Client: What is the starting design, and how does it sit on its target?

The target is a pentapeptide repeat-containing protein from Gammaproteobacteria, possibly one domain of it: MNSADLSKILEEHKVWITSMHESGSRADLCGANLRGANLRDADLRGADLRGANLRDADLRGADLRDADLRGADLRGADLPDLTFVILGEKYFISITNGEYVRAGCQNHTVEEWRKYSKHEIAEMDGRKALKFYPRLLSIIDFYLGAGEWPDWVKNDGEE

The starting design is an 87-residue minibinder: MRRRAMVDFEHFLKNLGKFFSPEFVQRLRELFERFVARQERDRSEEDRKRLVAEFEAEFRRLAGQHGIPDDNASIALVILKNILFYF

Backbone model:
Amino acid sequence: MNSADLSKILEEHKVWITSMHESGSRADLCGANLRGANLRDADLRGADLRGANLRDADLRGADLRDADLRGADLRGADLPDLTFVILGEKYFISITNGEYVRAGCQNHTVEEWRKYSKHEIAEMDGRKALKFYPRLLSIIDFYLGAGEWPDWVKNDGEE
Amino acid sequence: MRRRAMVDFEHFLKNLGKFFSPEFVQRLRELFERFVARQERDRSEEDRKRLVAEFEAEFRRLAGQHGIPDDNASIALVILKNILFYF
Repeated sequence: MNSADLSKILEEHKVWITSMHESGSRADLCGANLRGANLRDADLRGADLRGANLRDADLRGADLRDADLRGADLRGADLPDLTFVILGEKYFISITNGEYVRAGCQNHTVEEWRKYSKHEIAEMDGRKALKFYPRLLSIIDFYLGAGEWPDWVKNDGEE
Repeated sequence: MRRRAMVDFEHFLKNLGKFFSPEFVQRLRELFERFVARQERDRSEEDRKRLVAEFEAEFRRLAGQHGIPDDNASIALVILKNILFYF
């Protein structure tokens, strides 16, 4: 993808963000070849980056909150602060800009993740989600620092 | 690549005070730095898998020596492998 095409996509995406999704176009960069791309300080909030080739891309200062990075190739990329992708878990996990955590198709803020009820987690993916949720909270704590866990998570381990 | 790995590791370490003793953290840093020094951009997949297995074995030995609970060791290992070998 050349830089003119990318600039146009990002310009339309900015309109999409500022219009509260009523005009412009969400950045659709799914499967895009962005190897070595200059995305420094880019506003990529909510962008579709699934399967994108981001090898060696410069994403320093980029806003990736609520972006979808599932399947993206980030080897050698320079990422924004507090931004991580974790492979090898039961769900795809990303942390973006210290604020959003994705687990599979569920993408929520850290604050939201730490406040869900047992019922809400069960509705996400049943027993599989319930079993994984404490591990997700631990991953968040390891990367972003310790925070409150819902009481029901702490009490379930006592039996 | 080396710079990013160290940045991500330092961030991971900032949050270890809840889970690990300072002595374990010191030994873990020494272990991690040895493997950062061995990173290569053109490493074959077989060489990468061999290094992953080597790191995992050394990490588990170190965690066992310091009495790290299995759950905490498991999560730390996944995170550190991601920092060292998958990015």

Consultant: All structures and binding effects here are computed predictions, with no laboratory measurement behind them. The binder engages mainly through helices 1 and 4. Its Phe12, Leu16, Phe19, Phe20, Ile75 and Ile79 gather around Phe142 on a target helix, while its Asn82 and final loop lie along the target's Val85 to Leu87.

Client: What does I75V do?

Consultant: It is predicted to boost binding. In binder helix 4, Ile75 rests against the target's Arg135, Ile139 and Phe142. Valine keeps all three and adds Ser138, while the binder's Asn72 and Ala76 now reach Phe142. A few contacts elsewhere lapse, but the shorter side chain may let the helices sit closer. This variant becomes the baseline.

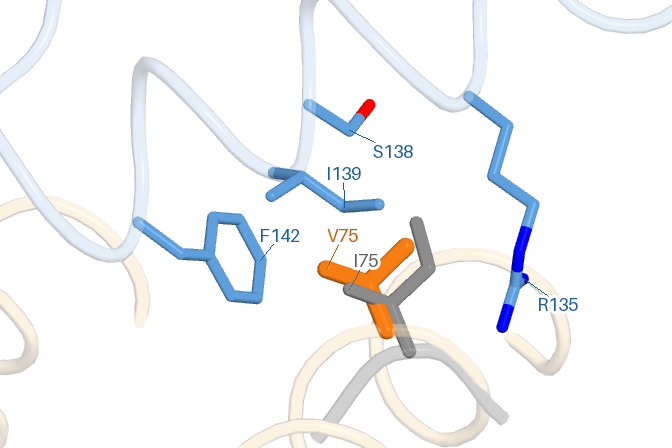
I75V is shown with target Arg135, Ser138, Ile139 and Phe142, with the old side chain gray, the new one orange and target residues blue. The close-ups each come from a single predicted structure, whose polar contacts are dashed; a bond that most other predictions lack is treated as absent in the text.

Client: And F20V, in the loop after helix 1?

Consultant: That variant underperforms in silico. Phe20 leans on the target's Phe142, whereas valine makes no lasting contact, probably because it is too short to reach the ring.

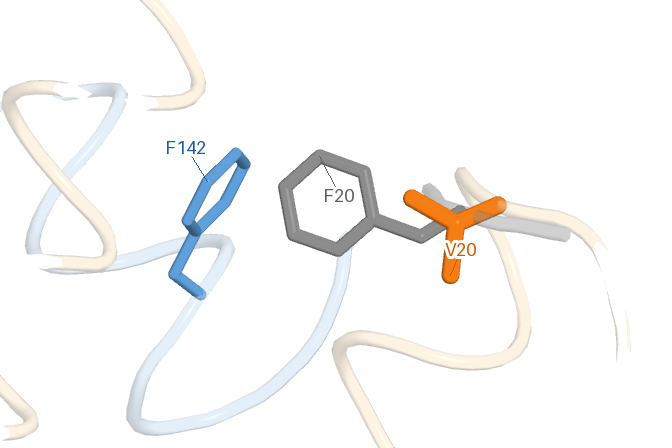
F20V is shown with target Phe142.

Client: What about V75L?

Consultant: Predicted affinity falls sharply. Leucine retains the target's Ser138 and Ile139 but loses Arg135 and Phe142, and the binder's Phe19 slips off target Asp141 and Ala146. Valine and isoleucine both branch right beside the backbone, so leucine's more distant branch may be the wrong shape here.

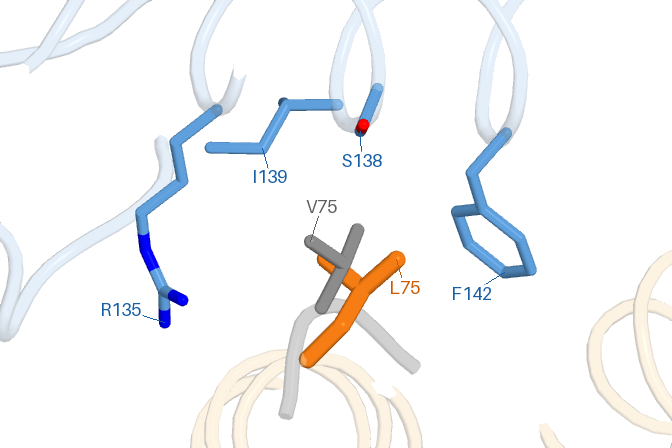
V75L is shown with target Arg135, Ser138, Ile139 and Phe142.

Client: How does N15T fare?

Consultant: It is a large predicted loss. From helix 1, Asn15 hydrogen-bonds to the target backbone at Phe142 and Tyr143. Threonine touches Phe142 and keeps that bond, but loses the other. Asparagine's longer amide seems better able to serve both sites at the end of the target helix.

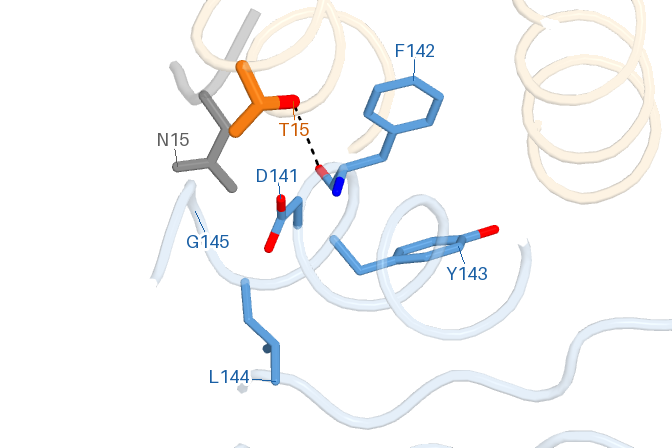
N15T is shown with target Asp141 through Gly145.

Client: What happens with H11G?

Consultant: It is expected to hurt. His11, also in helix 1, touches the target's Leu82 and Tyr143 and hydrogen-bonds to the latter's backbone. Glycine holds none of these contacts, and its flexibility may also loosen the helix.

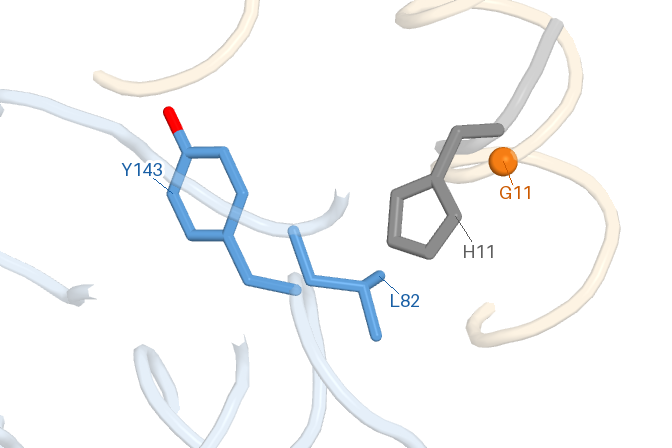
H11G is shown with target Leu82 and Tyr143.

Client: And F87K, at the binder's C-terminus?

Consultant: This edit is predicted to diminish binding. In the baseline, Phe87 lies against the target's Phe84 and Val85, while lysine finds no stable partner. A charged, flexible chain is presumably a poor substitute on that nonpolar strand.

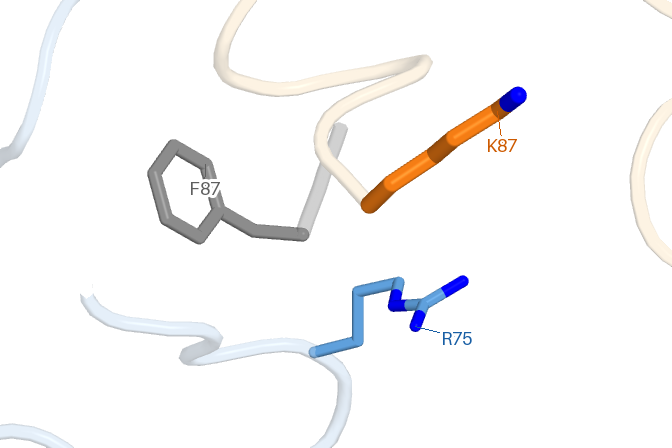
F87K is shown with target Arg75, with the old binder superimposed on the new pose.

Client: What does L16R change?

Consultant: The variant underperforms badly in silico. Arginine still meets the target's Phe142 from helix 1, as leucine does. However, the binder's His11 stops resting on target Leu82 and Tyr143, and its Phe19 leaves target Asp141. A long, charged residue may disturb the hydrophobic cluster and shift its neighbors.

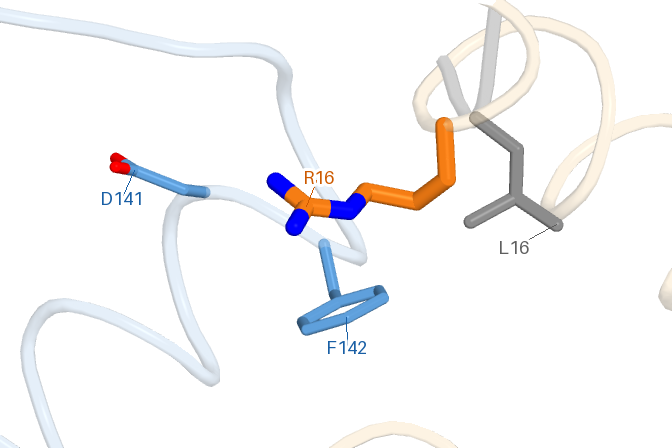
L16R is shown with target Asp141 and Phe142.

Client: How about S74E in helix 4?

Consultant: Predicted affinity falls. Ser74 hydrogen-bonds to the target's Arg135. Glutamate could in principle form a salt bridge there, yet it only grazes the arginine. The spacing apparently suits a short hydroxyl better.

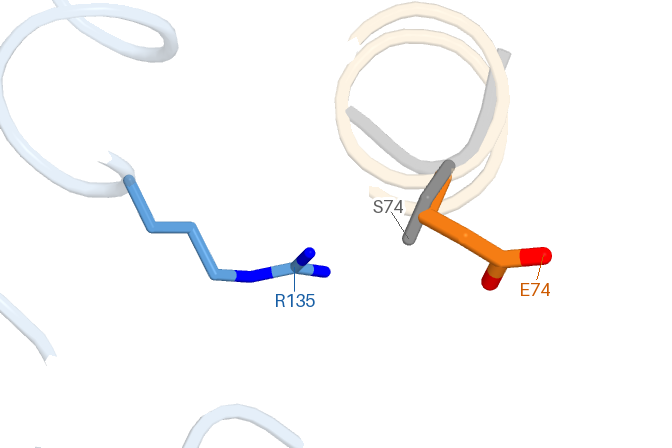
S74E is shown with target Arg135.

Client: What comes of H11R?

Consultant: It outperforms the baseline in silico and replaces it. Arginine keeps the target's Leu82 but gives up both histidine interactions with Tyr143. Elsewhere, the binder's Arg4 gains a hydrogen bond to the backbone of target Pro80, and its Tyr86 settles against target Leu74 and bonds to that backbone. These may contribute, though the same Tyr86 contacts appear with S74E, so they cannot be the whole explanation. Given the glycine result, a side chain that reaches Leu82 may matter more than the bond to Tyr143.

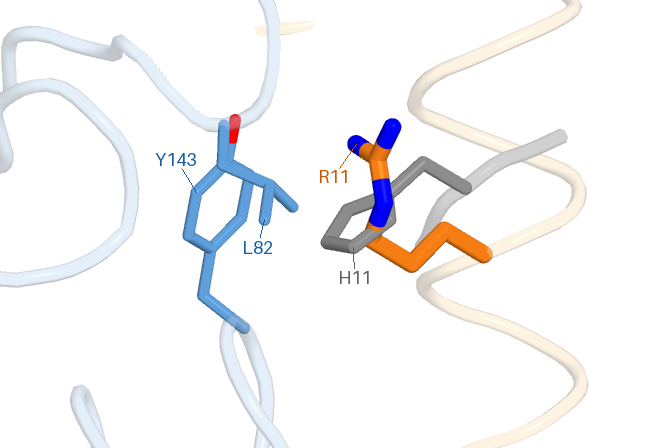
H11R is shown with target Leu82 and Tyr143.

Client: And N82L?

Consultant: It is expected to hurt severely. In helix 4, Asn82 nestles against the target's Phe84 and Ile86 and hydrogen-bonds to the backbone of target Leu87. With leucine, no reliable binding arrangement emerges, so its contacts are unknown. It cannot make that hydrogen bond, which plausibly anchors the binder to the strand's edge.

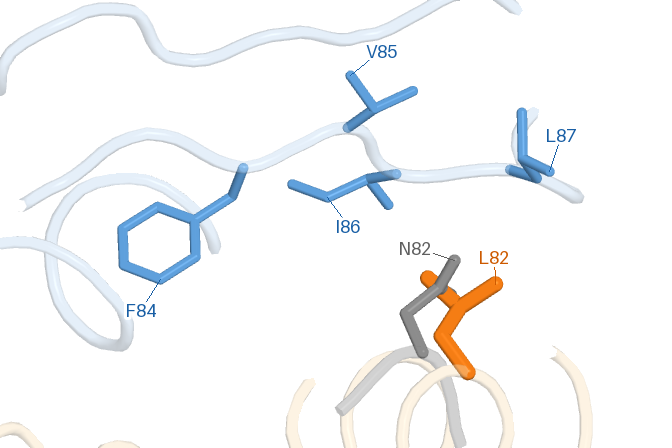
N82L is shown with target Phe84, Val85, Ile86 and Leu87.

Client: What is the effect of F19N?

Consultant: A steep predicted loss. Phe19, in helix 1, spans the target's Asp141, Phe142 and Ala146, and asparagine stays in touch with none of them. The binder's Asn15 also loses its bond to target Tyr143. A small polar group probably cannot cover this patch.

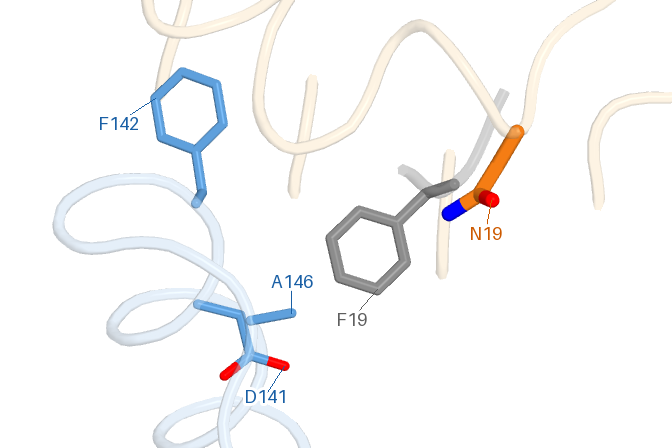
F19N is shown with target Asp141, Phe142 and Ala146.

Client: And F19K at the same position?

Consultant: It too is predicted to diminish binding greatly. Lysine reaches the target's Phe142 but loses Ala146 and Asp141, forming no salt bridge with the latter. Both replacements suggest that this site wants a broad nonpolar face.

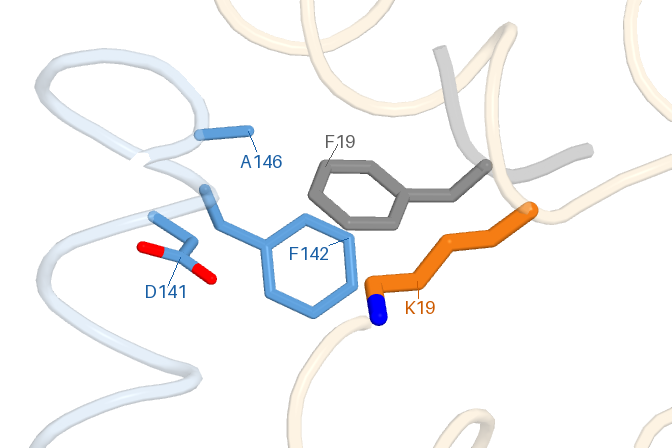
F19K is shown with target Asp141, Phe142 and Ala146.

Client: How does V78I compare?

Consultant: Predicted binding is essentially unchanged. Either residue touches the target's Ile86 and Glu89 from helix 4, so the extra carbon seems to fit without adding anything. The baseline keeps valine.

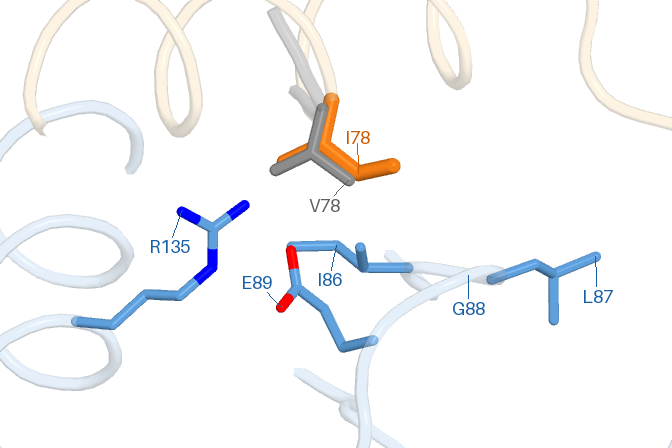
V78I is shown with target Ile86 through Glu89 and Arg135.

Client: What about F12E?

Consultant: Predicted affinity drops heavily. Phe12 in helix 1 presses on the target's Phe142, and the glutamate variant yields no trustworthy placement on the target. A negative charge in this hydrophobic cluster is likely costly, though there are no dependable new contacts to confirm it.

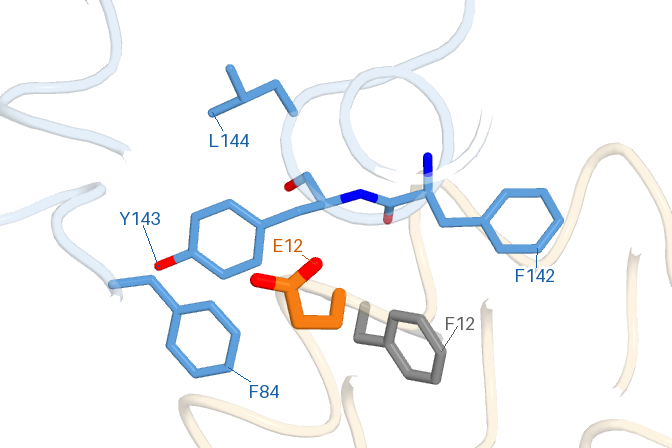
F12E is shown with target Phe84, Phe142, Tyr143 and Leu144, with the variant superimposed on the earlier design's pose.

Client: And M1R, at the N-terminus?

Consultant: It performs about the same in silico. Met1 touches the target's Gly76, and arginine has no persistent contact, which suggests that this peripheral interaction matters little. The baseline keeps methionine.

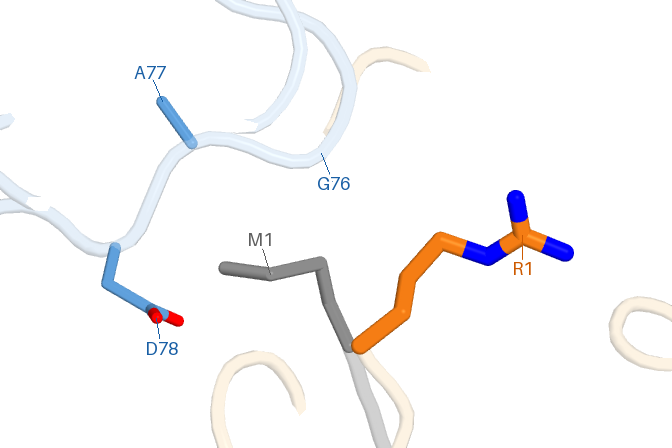
M1R is shown with target Gly76, Ala77 and Asp78.

Client: What does V75T do?

Consultant: It brings a large predicted loss. Threonine still contacts the target's Ser138, Ile139 and Phe142 but loses Arg135, and the binder's Arg4 and Tyr86 lose their bonds to target Pro80 and Leu74. Threonine resembles valine in shape, so the likely problem is a polar hydroxyl in a largely nonpolar spot.

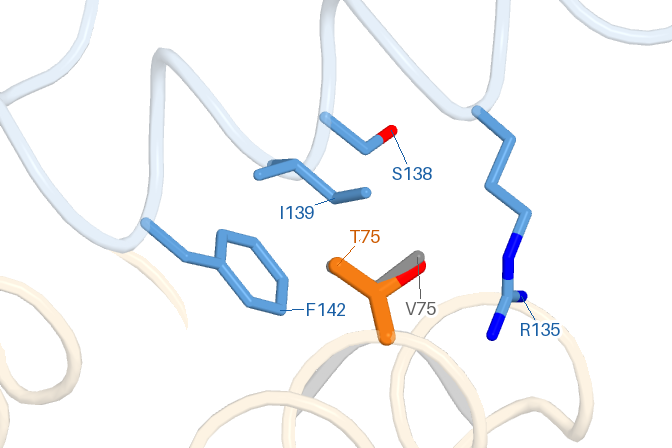
V75T is shown with target Arg135, Ser138, Ile139 and Phe142.

Client: Which design is best overall?

Consultant: The one carrying I75V and H11R. It far outperforms the starting design in silico, and its interface is predicted with confidence.

Its sequence is: MRRRAMVDFERFLKNLGKFFSPEFVQRLRELFERFVARQERDRSEEDRKRLVAEFEAEFRRLAGQHGIPDDNASVALVILKNILFYF

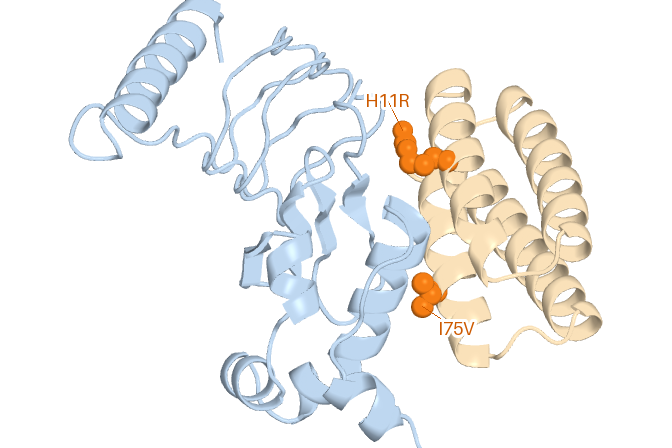
The final complex is shown with the target pale blue, the binder pale orange and the side chains that differ from the start as orange spheres.

Client: So what does this target want from a binder?

Consultant: The predictions favor a hydrophobic cluster around the target's Phe142, built from phenylalanine at binder positions 12, 19 and 20, leucine at 16 and a compact valine at 75. They also favor precisely placed polar groups: the binder's Asn15 and Asn82 bond to the target backbone, and its Ser74 to target Arg135. Binder position 11 does best with arginine, which reaches target Leu82, and position 87 prefers phenylalanine to lysine. Positions 1 and 78 tolerate the edits tried.

They disfavor charged or polar side chains in the cluster, valine at 20, leucine at 75, glycine at 11 and replacements that sacrifice those hydrogen bonds. Placing an opposite charge near the target's Arg135 or Asp141 does not make up for the lost fit.